Target, a bacterial carbon monoxide dehydrogenase: MIFEGKIDIGVPPEKAWDFLIDVNRFSSCLPGLEKVTQLDERTFDGVLGATVGPISGKFMFRSTIVESIPPKELVVRTEGTDSVTKSIMNVKMTVALTEPVANRTELGYHANVEIKGRLAILGDMVLRATAVLLLEEFSRRLRTLLEENESKVS

Starting design, an 80-residue minibinder: MSKYGEIFLRKADEYIDKIDKGEVTDDKEIEKLADKLAKLYKKALKESGLFESVSEERQDEVQKMTKLGFIKIFKDRRAQ

Here is the predicted structure of the unmutated complex.
């Protein structure tokens, strides 16, 4: 299952990159994140509340940065388990930053999502409907935090 | 899990079982079951707090997409 799109952010790519690589700052944009623990330079664990899906429990996950080309490209693999359905989710996320307009960043994302178990009965279309809502909220939070900080610097 | 999330799971299992047993035969009945699940799904999403920044118009669009998704799932299972 493939999710892809673009987010326009009112800061330069270097600033967006510094925010995205800092898991403690980035995690503020994840709707429903309850806990994040950085295990090492490339690995972190986390817990998302029921906001990953309306019929899920807590989603316990481990993410690993498998490729990093600062400030342009990040590849992250995530594996997690839902506490209620015991479903397993695997995500390969590629994030690319470009500067099509001076001092603005276009964040392009491509996520390959595999779901095994009971949550897979929702199917592609229902999961997409939920993901659209979560991505809109993520994008709103990201812009707010990054663009608010930019105004303070000026 | 939310209250409506628990209700949703029970109804989804019930409706899928009916379809697998051949008890749901026409498209109008499939649409009614899908509509009920989509409404429960929206209620569960609202309990999560995700909709505080999302307009009612946008929420209605998501509910429509969700209903169409369940219709497809149910039709695919009927054909099995």
């Amino acid at each position: 299952m493939i999710f892809e799109g673009k987010i326009d952010i009112g800061v330069p790519p270097e600033k967006a990159w510094d925010f995205l690589i800092d898991v403690n700052r980035f995690s503020s944009c994840l709707p429903g994140l309850e806990k994040v623990t950085q295990l090492d330079e490339r690995t972190f664990d986390g817990v998302l509340g029921a906001t990953v899906g309306p019929i899920s429990g807590k989603f316990m996950f481990r993410s690993t940065i498998v490729e990093s080309i600062p400030p342009k490209e990040l590849v992250v693999r995530t594996e997690g388990t839902d506490s209620v359905t015991k479903s397993i989710m695997n995500v390969k996320m590629t994030v690319a930053l470009t500067e099509p307009v001076a001092n603005r960043t276009e964040l392009g994302y491509h996520a390959n999502v595999e779901i095994k178990g009971r949550l897979a009965i929702l199917g592609d279309m229902v999961l997409r409907a939920t993901a659209v809502l979560l991505l809109e909220e993520f994008s709103r939070r990201l812009r707010t935090l990054l663009e608010e900080n930019e105004s303070k610097v000026s | 899990m939310s209250k409506y999330g628990e209700i949703f799971l029970r109804k989804a299992d019930e409706y899928i079982d009916k379809i697998d047993k051949g008890e749901v035969t026409d498209d109008k009945e499939i649409e009614k079951l899908a509509d009920k699940l989509a409404k429960l799904y929206k209620k569960a999403l609202k309990e999560s707090g995700l909709f505080e920044s999302v307009s009612e118009e946008r929420q209605d669009e998501v509910q429509k997409m969700t209903k169409l998704g369940f219709i497809k799932i149910f039709k695919d299972r009927r054909a099995q």

The site on the target was mostly helical, with a hydrophobic stretch including Leu122, Val126, Ala129, Leu133 and Leu134. Arg118 lay at one end, and Glu136, Glu137 and Arg140 at the other. Loops contributed Pro31, Pro54 and Ile55, among others. All structures and binding outcomes here were predicted by a model, not measured. Each design was made from the best so far, called the reference, and compared with it.

F70R was predicted to bind more weakly. In the binder's third helix, Phe70 had rested against target Leu122 and Val126, and with arginine the complex could not be modelled with confidence. A charge was probably unwelcome on that nonpolar patch.

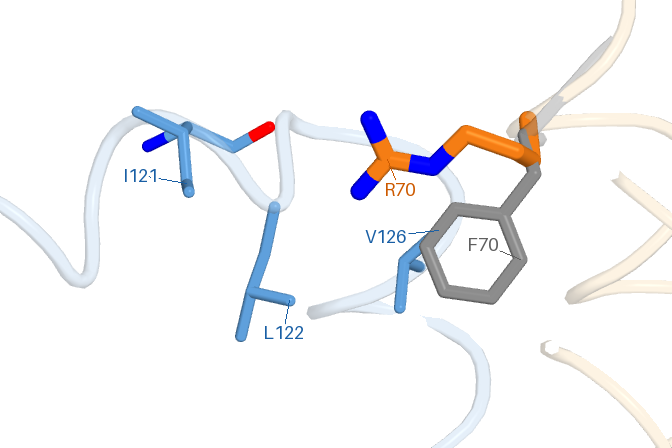
F70R laid onto the reference pose, with the old side chain in gray, the new one in orange and target Ile121, Leu122 and Val126 in blue. Throughout, dashed lines are the polar contacts of just the one model drawn; only those that persist from model to model count as bonds in the text.

F51V left predicted binding about the same, and the reference stayed. Valine at this binder loop position touched target Leu133 as phenylalanine had, suggesting that the contact did not need an aromatic ring.

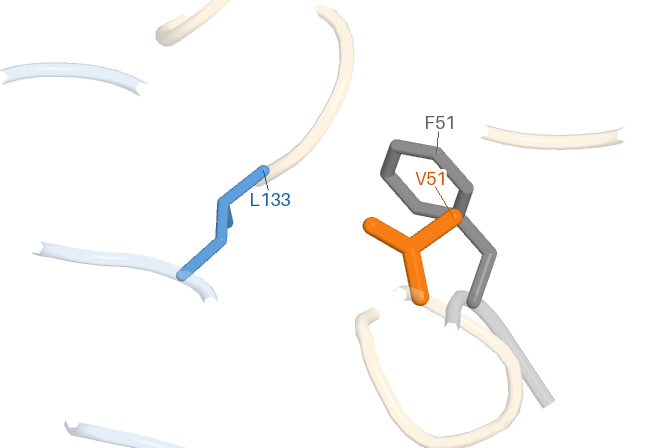
F51V beside target Leu133.

With F51L, the modelled interface improved, and this design became the reference. Leucine kept the contact with target Leu133, which binder Leu45 now also reached, although binder Ser53 let go of target Arg140. Leucine may have fitted this space better than either the bulkier ring or the shorter valine.

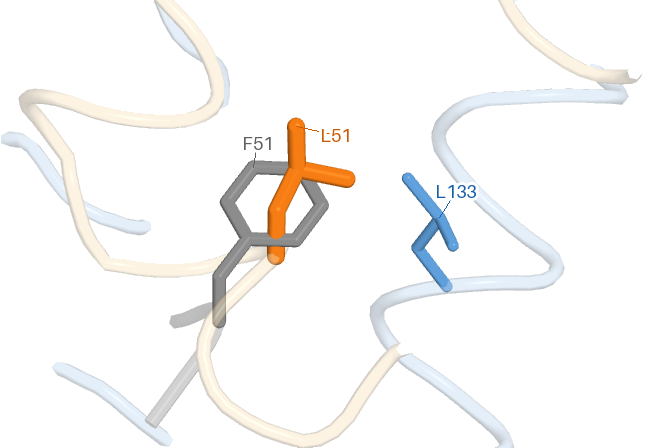
F51L beside target Leu133.

I73V made little difference by the score and was not kept. Ile73, in the binder's third helix, had leaned on target Leu122, whereas valine only grazed that residue and its neighbours. The extra packing apparently mattered little.

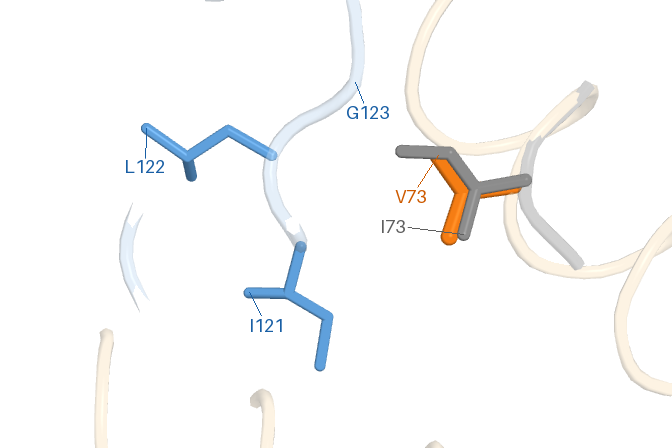
I73V near target Ile121, Leu122 and Gly123.

A44E was expected to reduce affinity. Glutamate in the binder's second helix still met target Pro54, as alanine had, but binder Ser2 lost its hydrogen bond to that proline's backbone, and binder Leu45 left target Leu133. The larger, charged side chain may have disturbed a close fit.

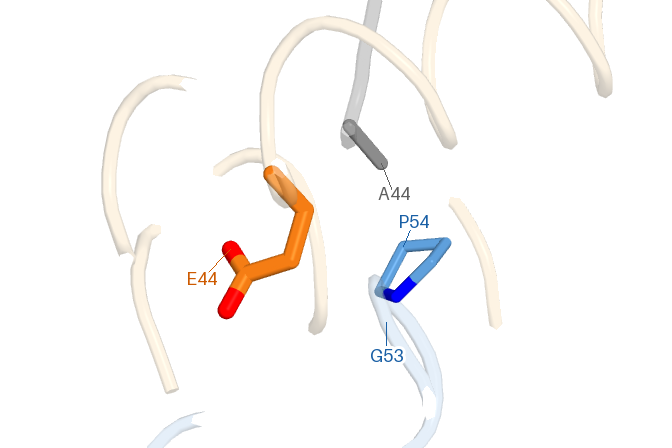
A44E facing target Gly53 and Pro54.

T66S brought a predicted loss. Thr66, in the binder's third helix, had packed against target Val126, which serine scarcely reached. Serine keeps the hydroxyl but lacks the methyl group, so the nonpolar part was probably what counted.

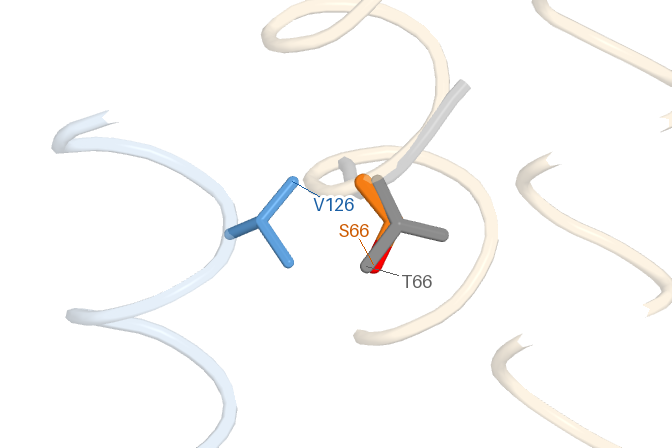
T66S next to target Val126.

R58D was far inferior by the score. Arg58, in the binder's third helix, had formed a salt bridge with target Glu136, and the mutant had no reliable placement. Aspartate is shorter and negative, and likely replaced attraction with repulsion.

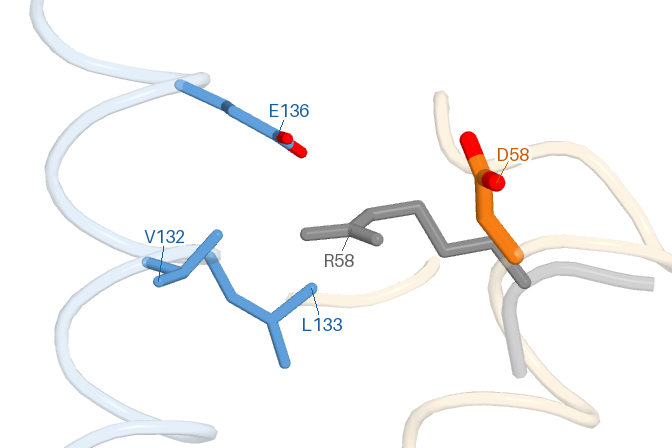
R58D with target Val132, Leu133 and Glu136.

With D13V, the modelled interface deteriorated. Asp13, in the binder's first helix, had made a salt bridge with target Arg118, which valine hardly touched. Contacts around the target's Pro54 loop also shifted, but the new ones apparently did not make up for the missing charge pair.

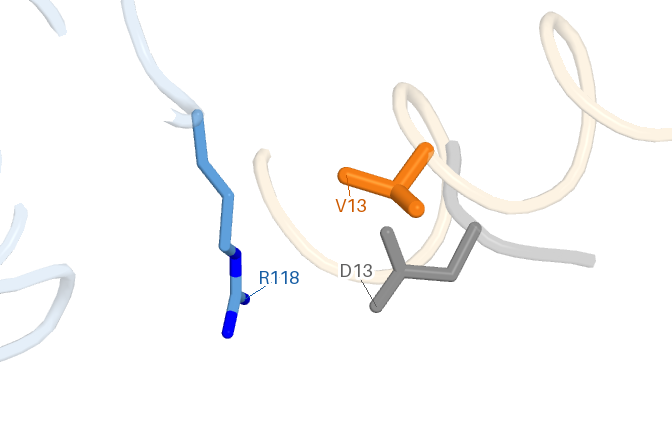
D13V opposite target Arg118.

Y41L and F70D together gave a large predicted loss. Tyr41, in the binder's second helix, had contacted target Pro54, Leu122 and Val126 and hydrogen-bonded to Thr130, while binder Phe70 shared the Leu122 and Val126 patch. No convincing complex emerged. Removing both rings and adding a charge plausibly undid the central packing, but the two effects could not be separated.

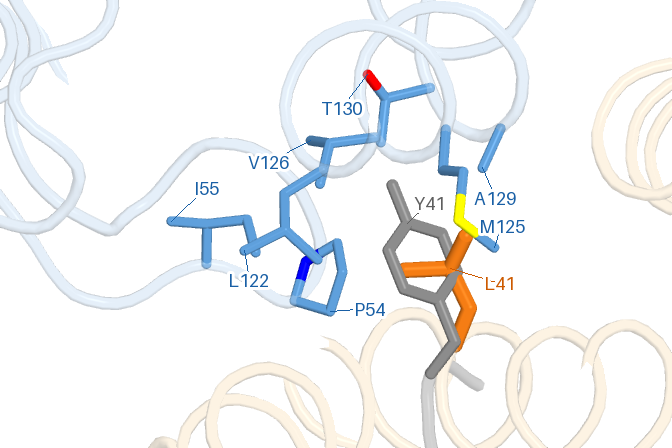
Y41L among target residues including Pro54, Leu122, Val126 and Thr130.

Y41P was predicted to bind much more weakly, and the binder's position became uncertain. Proline offers neither the aromatic ring that spanned target Pro54, Leu122 and Val126 nor the hydroxyl to meet Thr130. Lacking a backbone amide hydrogen, it may also have distorted the binder's second helix.

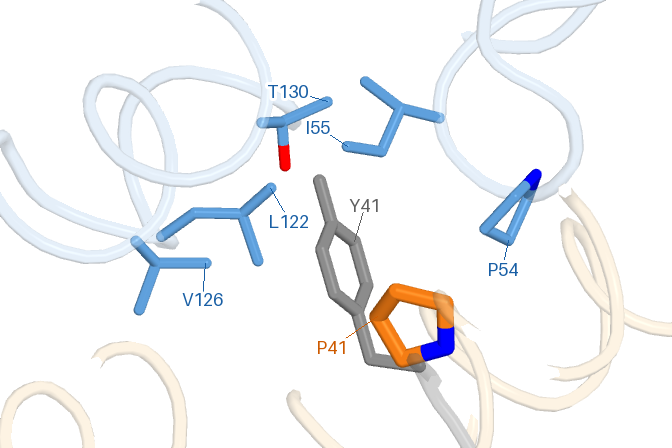
Y41P with target Pro54, Ile55, Leu122, Val126 and Thr130.

The design combining L9F and L45V was inferior by the score. In the binder's first helix, Phe9 kept leucine's contacts with target Ile55 and Arg118 and added Leu122, but binder Tyr41 and Ile73 lost their hold on that residue. In the second helix, Val45 only brushed target Leu133, where leucine had engaged both it and Pro54. Crowding by the ring, the shorter valine or both could have been responsible.

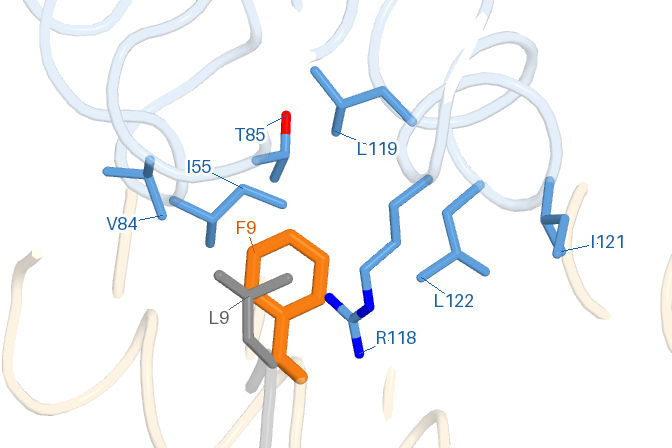
L9F among target residues including Ile55, Arg118 and Leu122.

L9Q was expected to reduce affinity. Glutamine traded packing on target Ile55 and Arg118 for a hydrogen bond to the backbone of target Pro54, and binder Met1 and Phe8 also came away from Ile55. New hydrogen bonds, here and elsewhere, seemed a poor exchange for that hydrophobic cover.

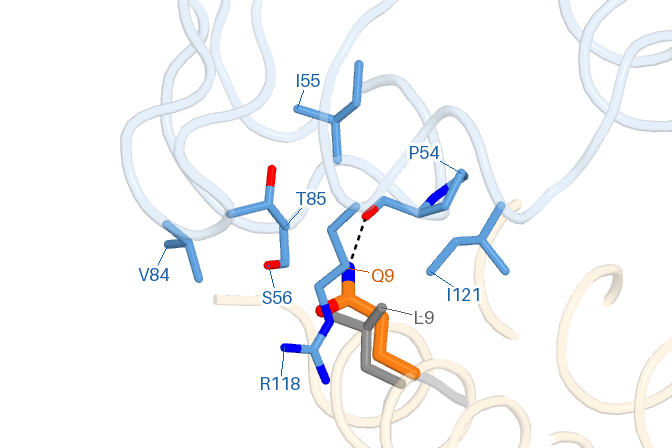
L9Q near target residues including Pro54, Ile55 and Arg118.

E52D with S53N produced a predicted gain, and both mutations entered the reference. In this binder loop, Ser53 had only skimmed target Glu137 and Arg140, whereas asparagine hydrogen-bonded to the first and lay against the second. Binder residue 52 had no lasting target contact before or after. The amide's longer reach offered an explanation, but neither mutation was tested alone.

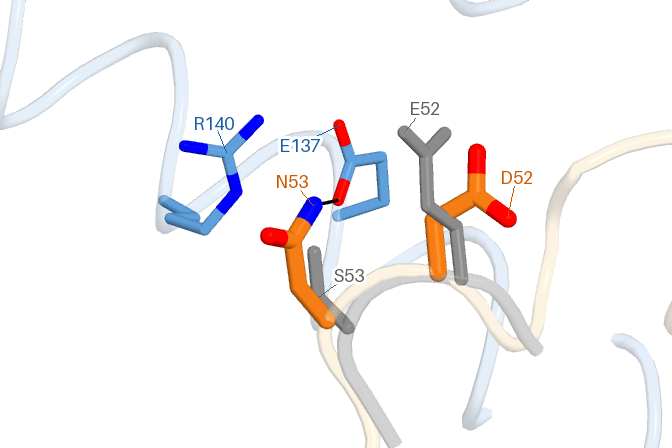
S53N and E52D with target Glu137 and Arg140.

With L50K, the modelled interface deteriorated sharply. Leu50, in the same binder loop, had sat against target Leu134, and the lysine design could not be placed reliably. Burying a charge against leucine was the likely cost.

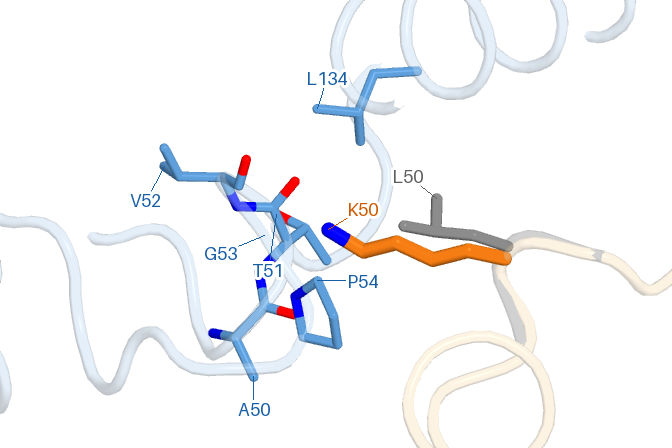
L50K laid onto the reference pose, with target Ala50 through Pro54 and Leu134.

G69W was expected to reduce affinity greatly. Gly69, in the binder's third helix, had lain just within reach of target Met125 and Val126, and tryptophan yielded no trustworthy arrangement. There was probably too little room for so large a ring.

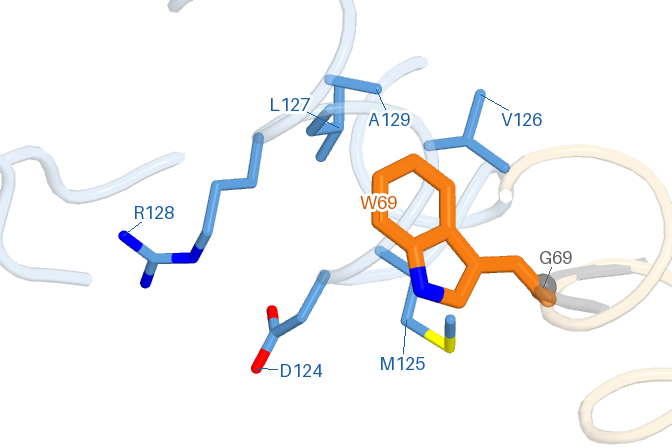
G69W laid onto the reference pose, with target Asp124 through Ala129.

T66F was predicted to bind much more tightly and became the reference. Phenylalanine kept threonine's contact with target Val126 and extended to Ala129. Binder Leu50 gained target Leu133 and Glu137, although binder Met1 and Leu45 lost contacts. Together with the serine result, this suggested that the position had room for more nonpolar surface and benefited from it.

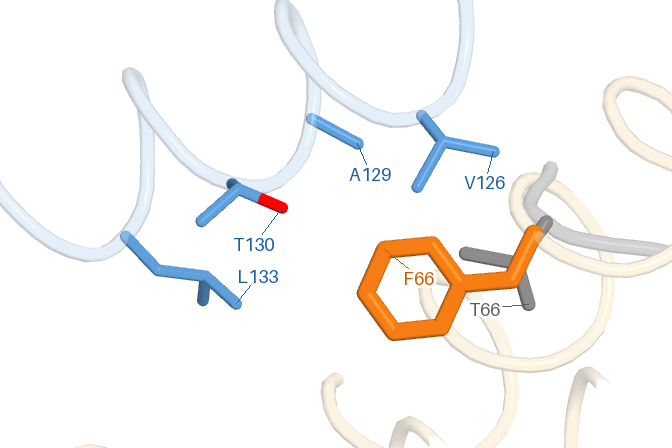
T66F against target Val126, Ala129, Thr130 and Leu133.

The best design carried F51L, E52D, S53N and T66F. It was far superior to the start by the score, and its interface was predicted with confidence.

Final sequence: MSKYGEIFLRKADEYIDKIDKGEVTDDKEIEKLADKLAKLYKKALKESGLLDNVSEERQDEVQKMFKLGFIKIFKDRRAQ

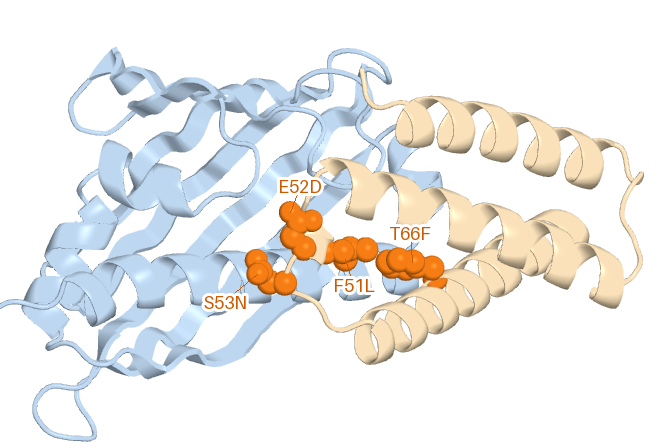
The whole final complex, with the target in pale blue, the binder in pale orange and the side chains that differ from the start as orange spheres.

The predictions favored a binder that covered the target's hydrophobic stretch with aromatic and aliphatic side chains. Binder Tyr41, Phe66 and Phe70 gathered around target Val126, with the tyrosine also hydrogen-bonding to target Thr130, while binder Leu50 and Leu51 covered the Leu133 end. Polar partners flanked this core: binder Asp13 for target Arg118, binder Arg58 for target Glu136, and binder Asn53, introduced alongside Asp52, for target Glu137 and Arg140. Binder position 9 fared better with leucine than glutamine, and position 73 tolerated valine.

The predictions disfavored the charged side chains tried at binder positions 44, 50 and 70, proline at 41, serine at 66 and the loss of either salt bridge. Added bulk was favored where there appeared to be room, as with phenylalanine at 66, and disfavored where the helices seemed to approach closely, as with tryptophan at 69.